Engineer: The binder covers a run of strand on the Marivirga NlpE N-terminal domain-containing protein, along with nearby hydrophobic and acidic side chains and part of its greasy N-terminal segment.

The target is: MKNLFLIFCFFSLAATCQDQNSTSVDSKENPCPPDVICTMEFRVLKLQIVDQSGSPVQLDSYYTEFSDFNVTIDEELTQLEEGNYPVATDGEMDSVDFEGKVVTFIGIKNGSKIVEHKMVIGKDCCHIILVEGEQKITI

The starting 67-residue minibinder is: QPFYHIVLKTEVEYEGNRYLAKLYQIIDKKKEKYGLIFQKLSGKEVDQKEVFKKIIEMLIEIVKKLN

Backbone model:
């Protein structure tokens, strides 16, 4: 008779106000100095998408495919200019290697994948970096 | 200029799918607001726009109750 759907929230509160100040220490095989000091920047790696006229392209939705999962980044979090989309942020540092990992940005318009763009995203000791790939494309 | 900090990192199950959600508070001198980054861990295809809005609203309410 009844369909119960369950919303199930687990709180892992290591919630400190200092997450963006964390040293980018990979606790095992980490090449970074243990006392590295990082800027308080929250880095966003973005992709600019224009059409053949040079006009910004509007997407209905987008996400970035990593090998094991997809990442969705809120547009309100990044406040990018029209036609620019977040591919990854410092929030994904634990999901990439220093050498870089191939990811695919997927852009959807009118039910179709109109963008499939590969980039290589890595990190330095403090922030994510773009290792390889265009940050501006024309479609 | 804006200051970002994570206020909640949690797994969420919503409509049969599991997500790892990271709720950020963004503090600009003028305003504060919230933003969400999430990973879909398992489950079926859904309209991610609607699910995204629902997850962020739910998580913001939880954070407000904890404070």
């Amino acid at each position: 008779m009844k369909n119960l759907f369950l919303i199930f929230c687990f709180f892992s509160l290591a919630a400190t106000c200092q997450d963006q100040n964390s040293t980018s220490v990979d606790s095992k095989e980490n090449p970074c100095p243990p006392d590295v000091i990082c800027t308080m920047e929250f880095r966003v790696l973005k992709l600019q998408i224009v059409d053949q006229s040079g006009s910004p392209v509007q997407l209905d939705s987008y996400y970035t495919e990593f090998s094991d999962f997809n990442v969705t980044i809120d547009e309100e979090l990044t406040q990018l200019e029209e036609g620019n989309y977040p591919v990854a942020t410092d929030g994904e540092m634990d999901s990439v290697d220093f050498e870089g990992k191939v990811v695919t940005f997927i852009g959807i318009k009118n039910g179709s994948k109109i963008v499939e763009h590969k980039m290589v995203i890595g990190k330095d000791c403090c922030h994510i970096i773009l290792v390889e790939g265009e940050q501006k494309i024309t479609i | 200029q804006p200051f970002y900090h994570i206020v909640l990192k949690t797994e969420v199950e919503y409509e049969g799918n599991r997500y790892l959600a990271k709720l950020y508070q963004i503090i600009d001198k003028k305003k504060e607001k919230y933003g969400l980054i999430f990973q879909k861990l398992s489950g079926k295809e859904v309209d991610q726009k609607e699910v995204f809005k629902k997850i962020i609203e739910m998580l913001i309410e939880i954070v407000k109750k904890l404070n």

Analyst: Every structure and outcome here is computed rather than measured, with effects judged by comparing predicted interfaces.

Engineer: Take binder mutations p.Glu13Thr and p.Ile37Ala. Glu13, in strand 1, grazes target Leu6, Ile7 and Phe8, while Ile37, in strand 3, rests against target Ile73, Leu77 and Thr89.

Analyst: The modelled interaction gets weaker than the start's, and no reliable pose emerges. Alanine may leave that hydrophobic patch underfilled, though the two mutations cannot be separated here.

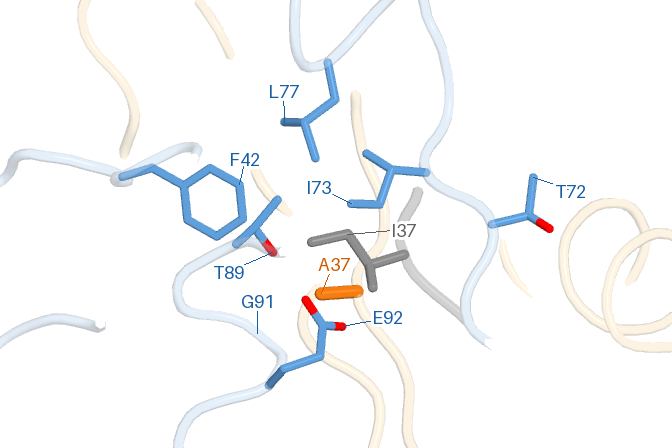
Binder p.Ile37Ala near target Ile73, Leu77 and Thr89, with the old side chain gray, the new one orange and target residues blue. Dashes in these pictures mark polar contacts in a single prediction; only those that persist from model to model count as bonds in the text.

Engineer: What about p.Lys33Thr? This strand 3 lysine forms a salt bridge with target Glu76 and hydrogen-bonds to its backbone.

Analyst: It weakens the modelled interaction, so the start remains the working design. The mutant's placement is uncertain, but short, uncharged threonine probably cannot replace either link.

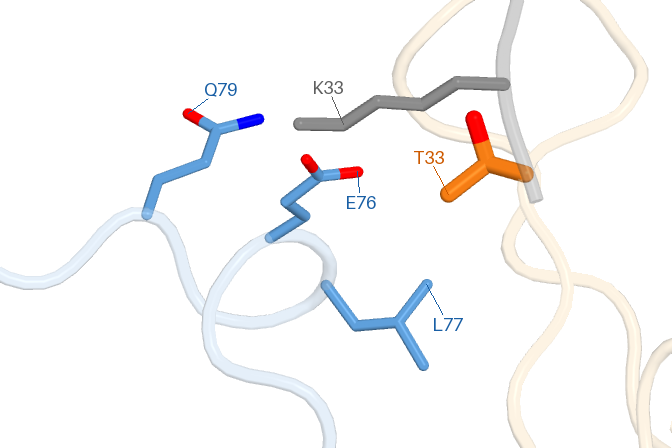
Binder p.Lys33Thr beside target Glu76, Leu77 and Gln79.

Engineer: And p.Phe38Leu with p.Gln39Glu, in strand 3? Phe38 meets target Thr72 through both backbone and side chain, and Gln39 lies against target Phe69 and Val71.

Analyst: The modelled interaction gets stronger, and this becomes the working design. Leu38 keeps the backbone hydrogen bond, while Glu39 touches target Phe69 but sits near the like charge of target Glu92. Some strand 1 contacts also disappear, so the contacts do not explain the gain.

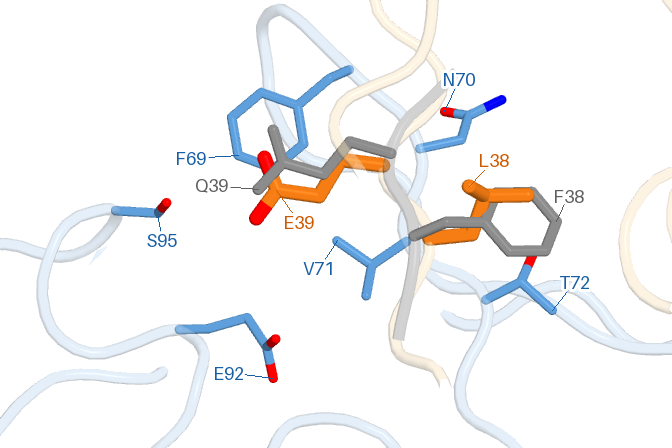
Binder p.Phe38Leu and p.Gln39Glu with target Phe69, Val71, Thr72 and Glu92.

Engineer: In that design, binder Glu13 pairs backbone to backbone with target Phe5. What does p.Glu13Pro do?

Analyst: It leaves the modelled interaction much weaker, with no dependable pose. Proline lacks an amide hydrogen and restricts the backbone, so it likely disrupts the strand pairing.

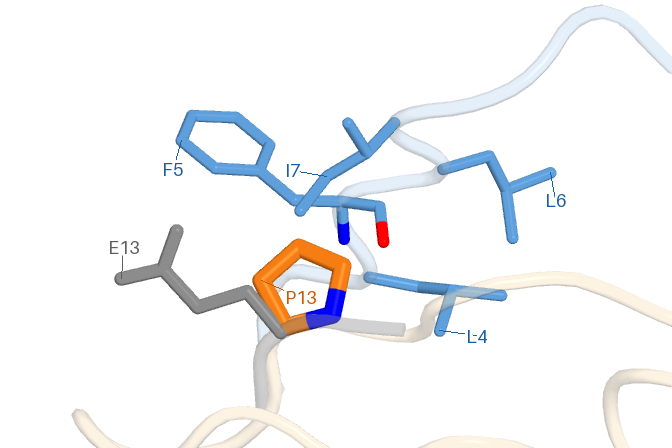
Binder p.Glu13Pro laid onto the earlier pose, near target Leu4, Phe5 and Leu6.

Engineer: Consider p.Lys22Ile with p.Phe52Gln. Lys22, in strand 2, bonds to the backbone of target Gly91 and forms a salt bridge with target Glu92. Phe52, in the helix, covers target Thr72, Ile73 and Asp74.

Analyst: The modelled interaction weakens sharply, and the binder cannot be placed with confidence. Losing the charge pair, the aromatic cover or both could be responsible.

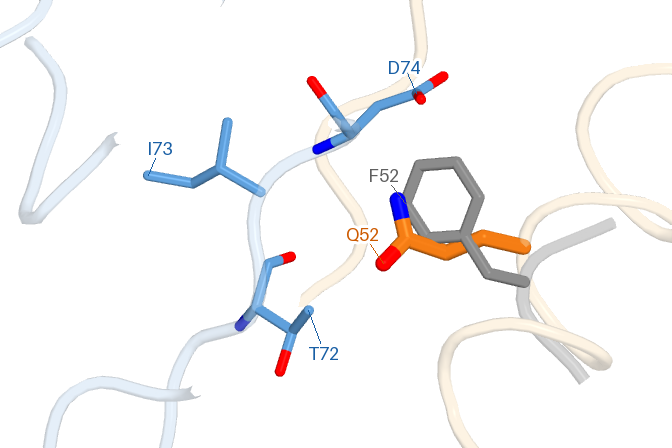
Binder p.Phe52Gln beside target Thr72, Ile73 and Asp74.

Engineer: How about p.Phe3Tyr with p.Leu38Val? Phe3, in strand 1, touches target Met40, and Leu38 pairs with the backbone of target Thr72.

Analyst: A much weaker modelled interaction results, without a trustworthy pose. The added hydroxyl might suit methionine poorly, or valine might pack differently from leucine, but neither mutation is isolated.

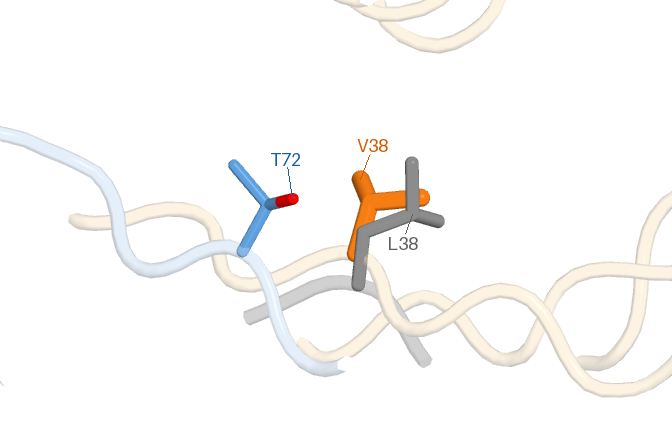
Binder p.Leu38Val laid onto the earlier pose, beside target Thr72.

Engineer: Next is p.Ile26Val with p.Gln48Glu. Ile26, in strand 2, contacts target Leu77. Gln48, in the helix, leans on target Tyr63 and hydrogen-bonds to target Thr72.

Analyst: Together they strengthen the modelled interaction, and both join the working design. Val26 only brushes target Leu77, Glu48 has no lasting partner, and binder Leu36 loses a hydrogen bond to target Asp74. These losses offer no evident reason for the improvement.

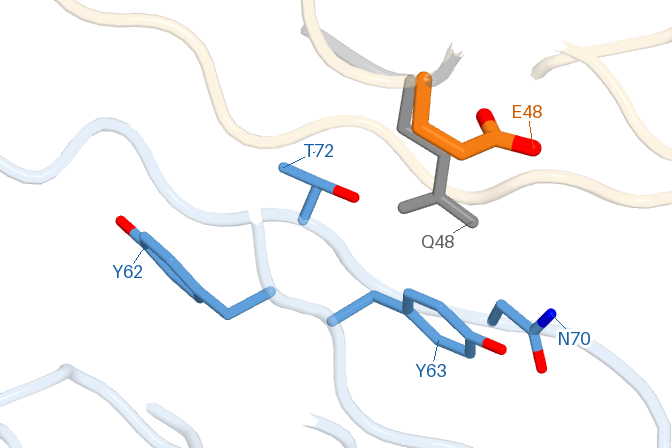
Binder p.Gln48Glu near target Tyr63, Asn70 and Thr72.

Engineer: What happens with p.Ile56Lys? This helix isoleucine scarcely reaches target Asp74.

Analyst: The modelled interaction gets much stronger, and the mutation is carried forward. Lys56 lies against target Asp74 and forms a salt bridge with it, while binder Leu36 regains its hydrogen bond to the same residue. A long, positive side chain probably complements this carboxylate as a hydrocarbon cannot.

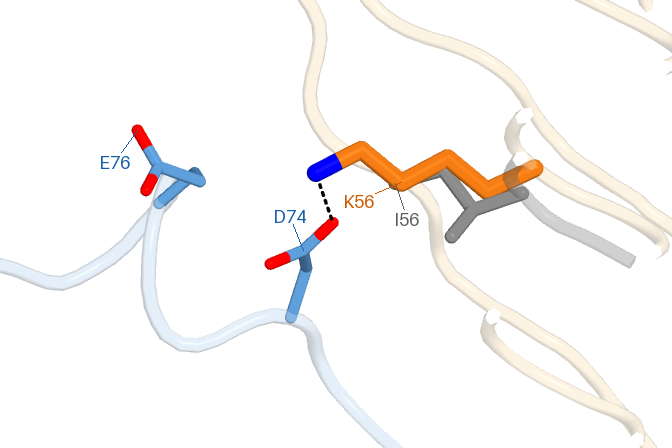
Binder p.Ile56Lys with target Asp74 and Glu76.

Engineer: Now take p.Tyr4Trp with p.Ile37Lys. Tyr4, in strand 1, sits against target Phe42 and Leu77 and bonds to the latter's backbone. Ile37 contacts target Ile73 and Leu77.

Analyst: This mutant's modelled interaction is weaker, and its pose shifts. Trp4 touches target Glu76 and Leu77 without the hydrogen bond. Lys37 meets target Val71 and Ile73 and pairs with target Glu92, while binder Lys22 loses its links to target Gly91 and Glu92. The new salt bridge may merely displace an existing one, and contacts gained elsewhere apparently do not compensate.

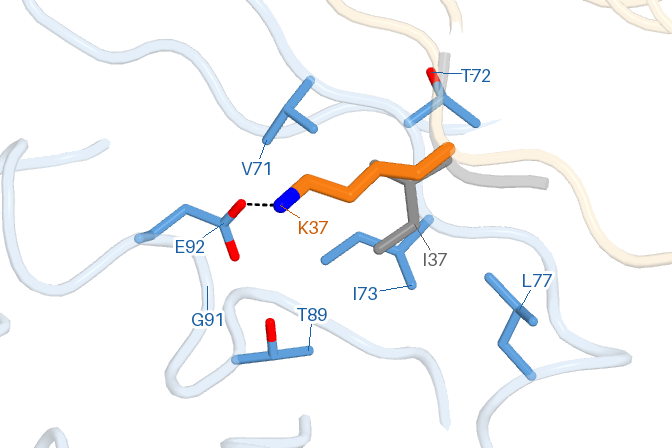
Binder p.Ile37Lys among target Val71, Ile73, Leu77 and Glu92.

Engineer: What about p.Phe52Gln alone? The ring currently lies over target Thr72 and Asp74.

Analyst: By itself it makes the modelled interaction far weaker. Gln52 still touches target Asp74 and adds a hydrogen bond to the backbone of target Thr72, which seems a poor exchange for a broad nonpolar face.

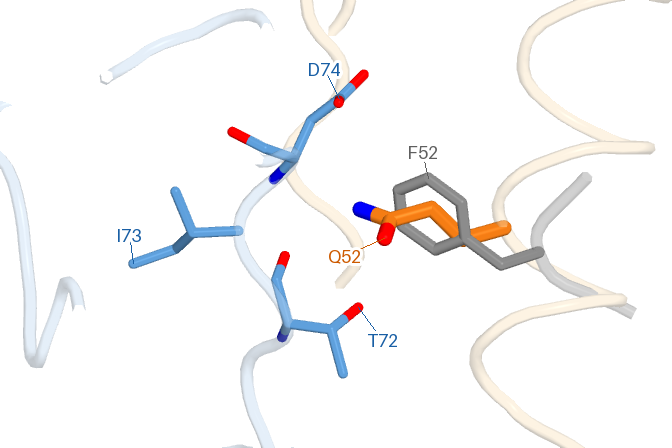
Binder p.Phe52Gln with target Thr72, Ile73 and Asp74.

Engineer: And p.Glu13Pro with p.Leu36Ser? Glu13 pairs with target Phe5, and Leu36, in strand 3, bonds through its backbone to target Asp74.

Analyst: The modelled interaction is greatly weakened, and the pose is unresolved. Proline was already very costly in an earlier working design, so this says little about serine.

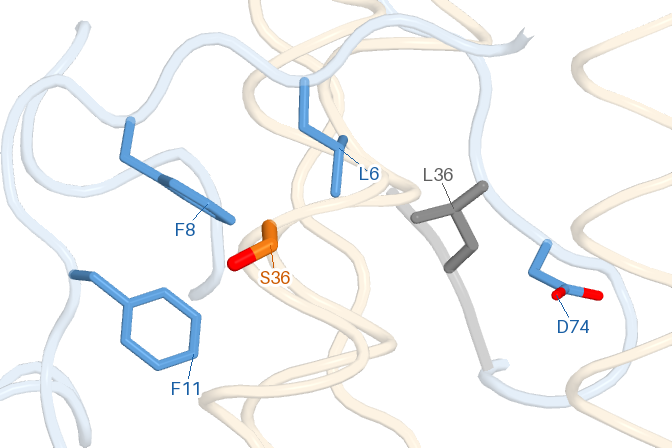
Binder p.Leu36Ser laid onto the earlier pose, near target Leu6, Phe8, Phe11 and Asp74.

Engineer: How do p.Ile6Thr and p.Glu15Met fare? Ile6, in strand 1, has no consistent target contact, and Glu15, in a loop, skims target Lys2.

Analyst: They weaken the modelled interaction. Neither new residue holds on to the target, so the contacts leave the cause unclear.

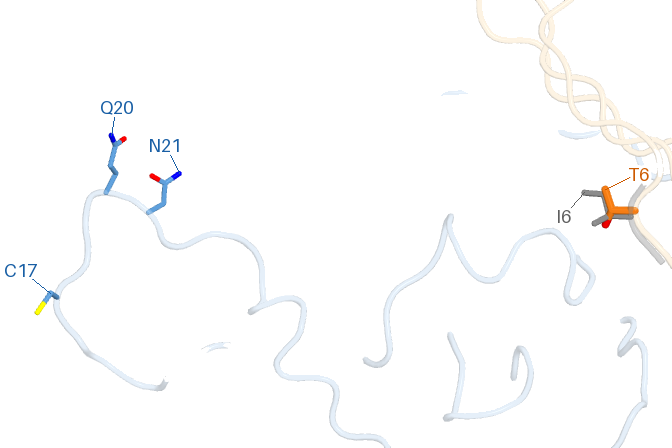
Binder p.Ile6Thr with target Cys17, Gln20 and Asn21.

Engineer: Binder Tyr14, in strand 1, rests on target Leu4. What follows from p.Tyr14Gln?

Analyst: The modelled interaction is essentially unchanged, and the working design keeps tyrosine. Gln14 finds no regular partner, and binder Lys33 loses its salt bridge to target Glu76. The ring appears dispensable here.

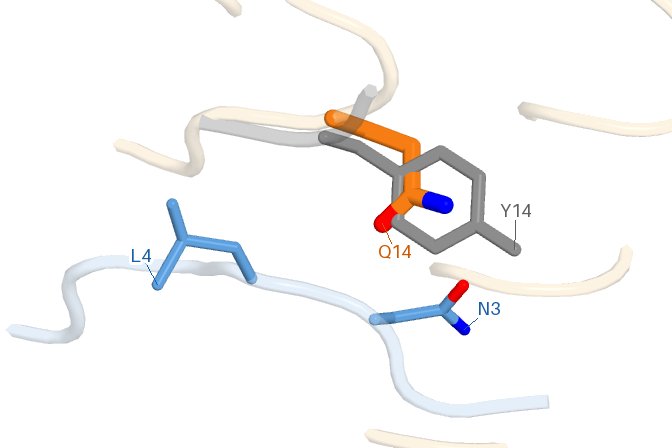
Binder p.Tyr14Gln near target Asn3 and Leu4.

Engineer: Consider p.His5Thr with p.Glu39Thr. His5, in strand 1, has no stable contact, while Glu39 lies on target Phe69 and Val71, near target Glu92.

Analyst: The modelled interaction stays about level, and neither is adopted. Thr5 is likewise unengaged, and Thr39 keeps the packing without the charge. Binder Thr10 gains a bond to the backbone of target Phe8, and binder Ile37 reaches target Glu92. The like charges may cost little, although the paired mutation could mask an effect.

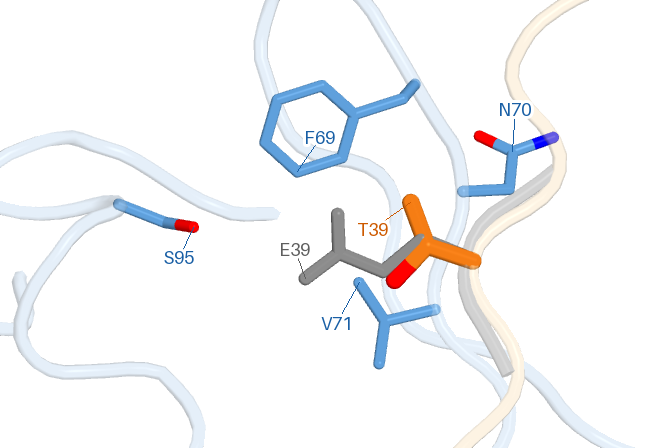
Binder p.Glu39Thr beside target Phe69, Asn70 and Val71.

Engineer: What of p.Tyr24Glu with p.Phe52Ile? Tyr24, in strand 2, meets target Phe42 and Leu77, and Phe52 covers target Thr72 and Asp74.

Analyst: The modelled interaction becomes far weaker, and the binder shifts. Glu24 keeps the same neighbours, and Ile52 touches target Thr72, Ile73 and Asp74. A charge against hydrophobic residues, or the loss of either ring, may spoil the fit even though contact persists.

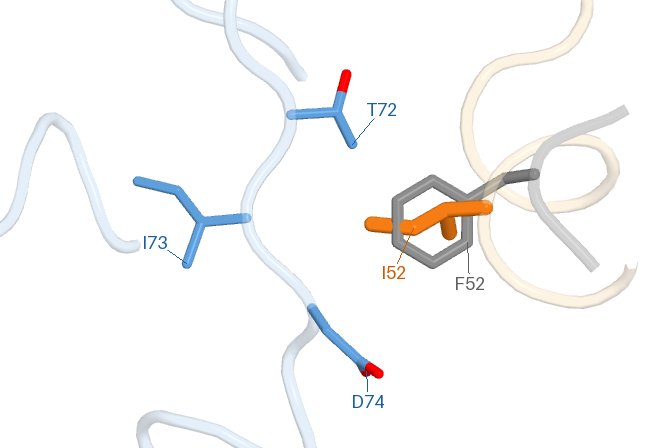
Binder p.Phe52Ile with target Thr72, Ile73 and Asp74.

Engineer: And p.Ile37Asn, where isoleucine sits against target Ile73 and Leu77?

Analyst: That greatly weakens the modelled interaction. Asn37 trades those contacts for a hydrogen bond to target Glu92, and binder Lys56 loses its packing against target Asp74. Alongside the alanine and lysine mutants, this suggests the site needs hydrophobic bulk.

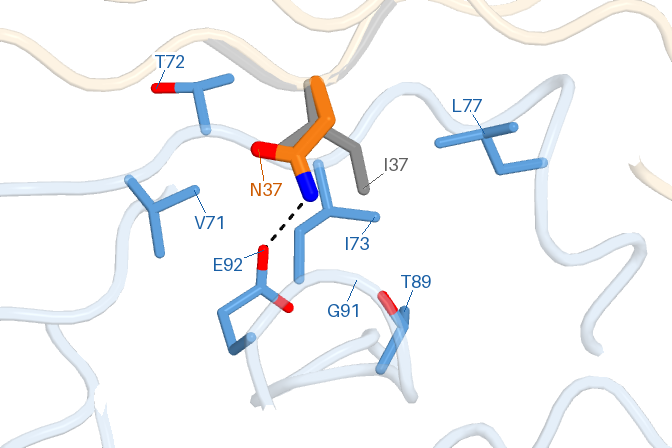
Binder p.Ile37Asn among target Ile73, Leu77 and Glu92.

Engineer: What does p.Lys22Tyr do? The lysine links to the target's Gly91 backbone and Glu92 carboxylate.

Analyst: The modelled interaction gets weaker. Tyr22 makes no persistent contact, presumably because a neutral ring cannot engage this acidic loop as a flexible, positive side chain does.

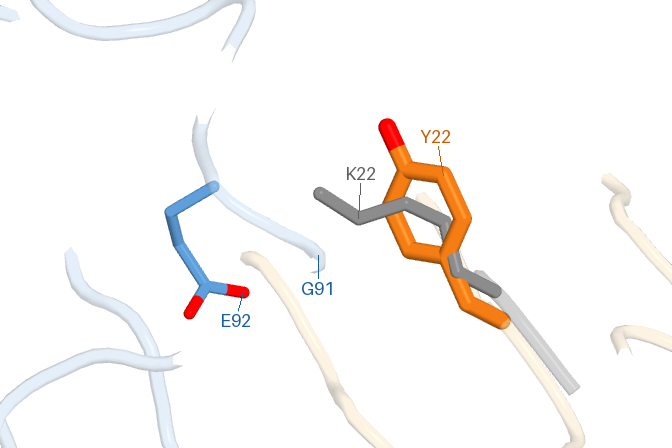
Binder p.Lys22Tyr near target Gly91 and Glu92.

Engineer: Take p.Glu13Tyr with p.Glu39Lys. Glu13 pairs with the backbone of target Phe5, and Glu39 touches target Phe69 and Val71, close to target Glu92.

Analyst: The pair gives a weaker modelled interaction. Tyr13 loses the pairing, and Lys39 keeps the packing but gains no salt bridge. Binder Lys22 also loses its bridge to target Glu92. Either loss could account for the decline.

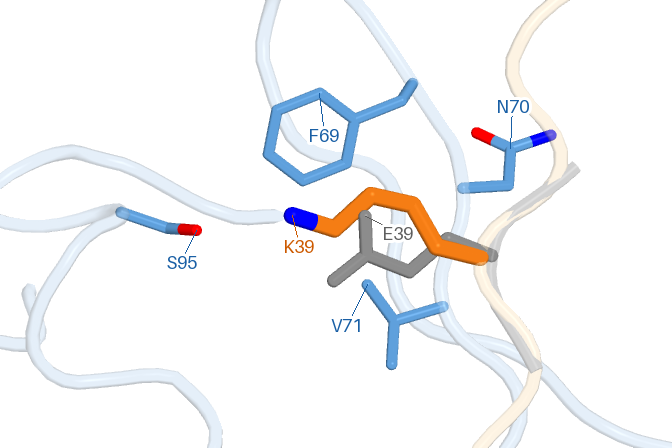
Binder p.Glu39Lys beside target Phe69, Asn70 and Val71.

Engineer: Which design comes out best overall?

Analyst: The one carrying p.Ile26Val, p.Phe38Leu, p.Gln39Glu, p.Gln48Glu and p.Ile56Lys. Its modelled interaction is much stronger than the start's, and its interface is confidently predicted.

Its sequence is: QPFYHIVLKTEVEYEGNRYLAKLYQVIDKKKEKYGLILEKLSGKEVDEKEVFKKIKEMLIEIVKKLN

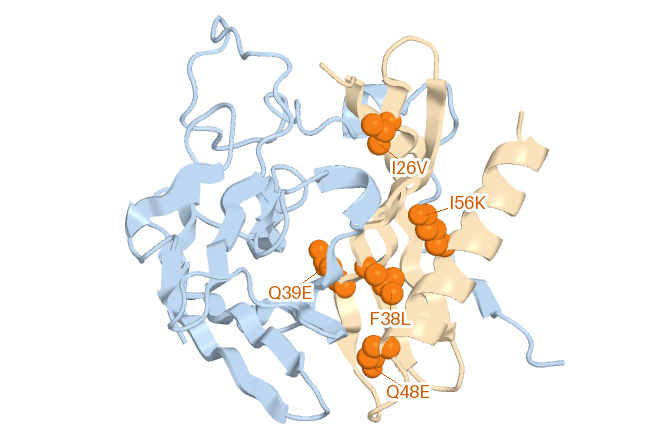
The whole final complex, with the target pale blue, the binder pale orange and side chains that differ from the start as orange spheres.

Engineer: So what does this target want from a binder?

Analyst: The predictions favor backbone pairing along two stretches: binder positions 36, 38 and 40 with target Asp74, Thr72 and Asn70, and binder positions 11 and 13 with target Ile7 and Phe5. They favor hydrophobic bulk at binder Ile37, against target Ile73 and Leu77, and at binder Phe52, over target Thr72 and Asp74. Binder Tyr4 and Tyr24 cover target Phe42 and Leu77, though evidence for keeping them comes only from paired mutations.

Around that core, the predictions favor lysines at binder positions 22, 33 and 56, facing target Glu92, Glu76 and Asp74 respectively. They disfavor proline at binder position 13, and polar replacements at 37 or 52, even those that add a hydrogen bond.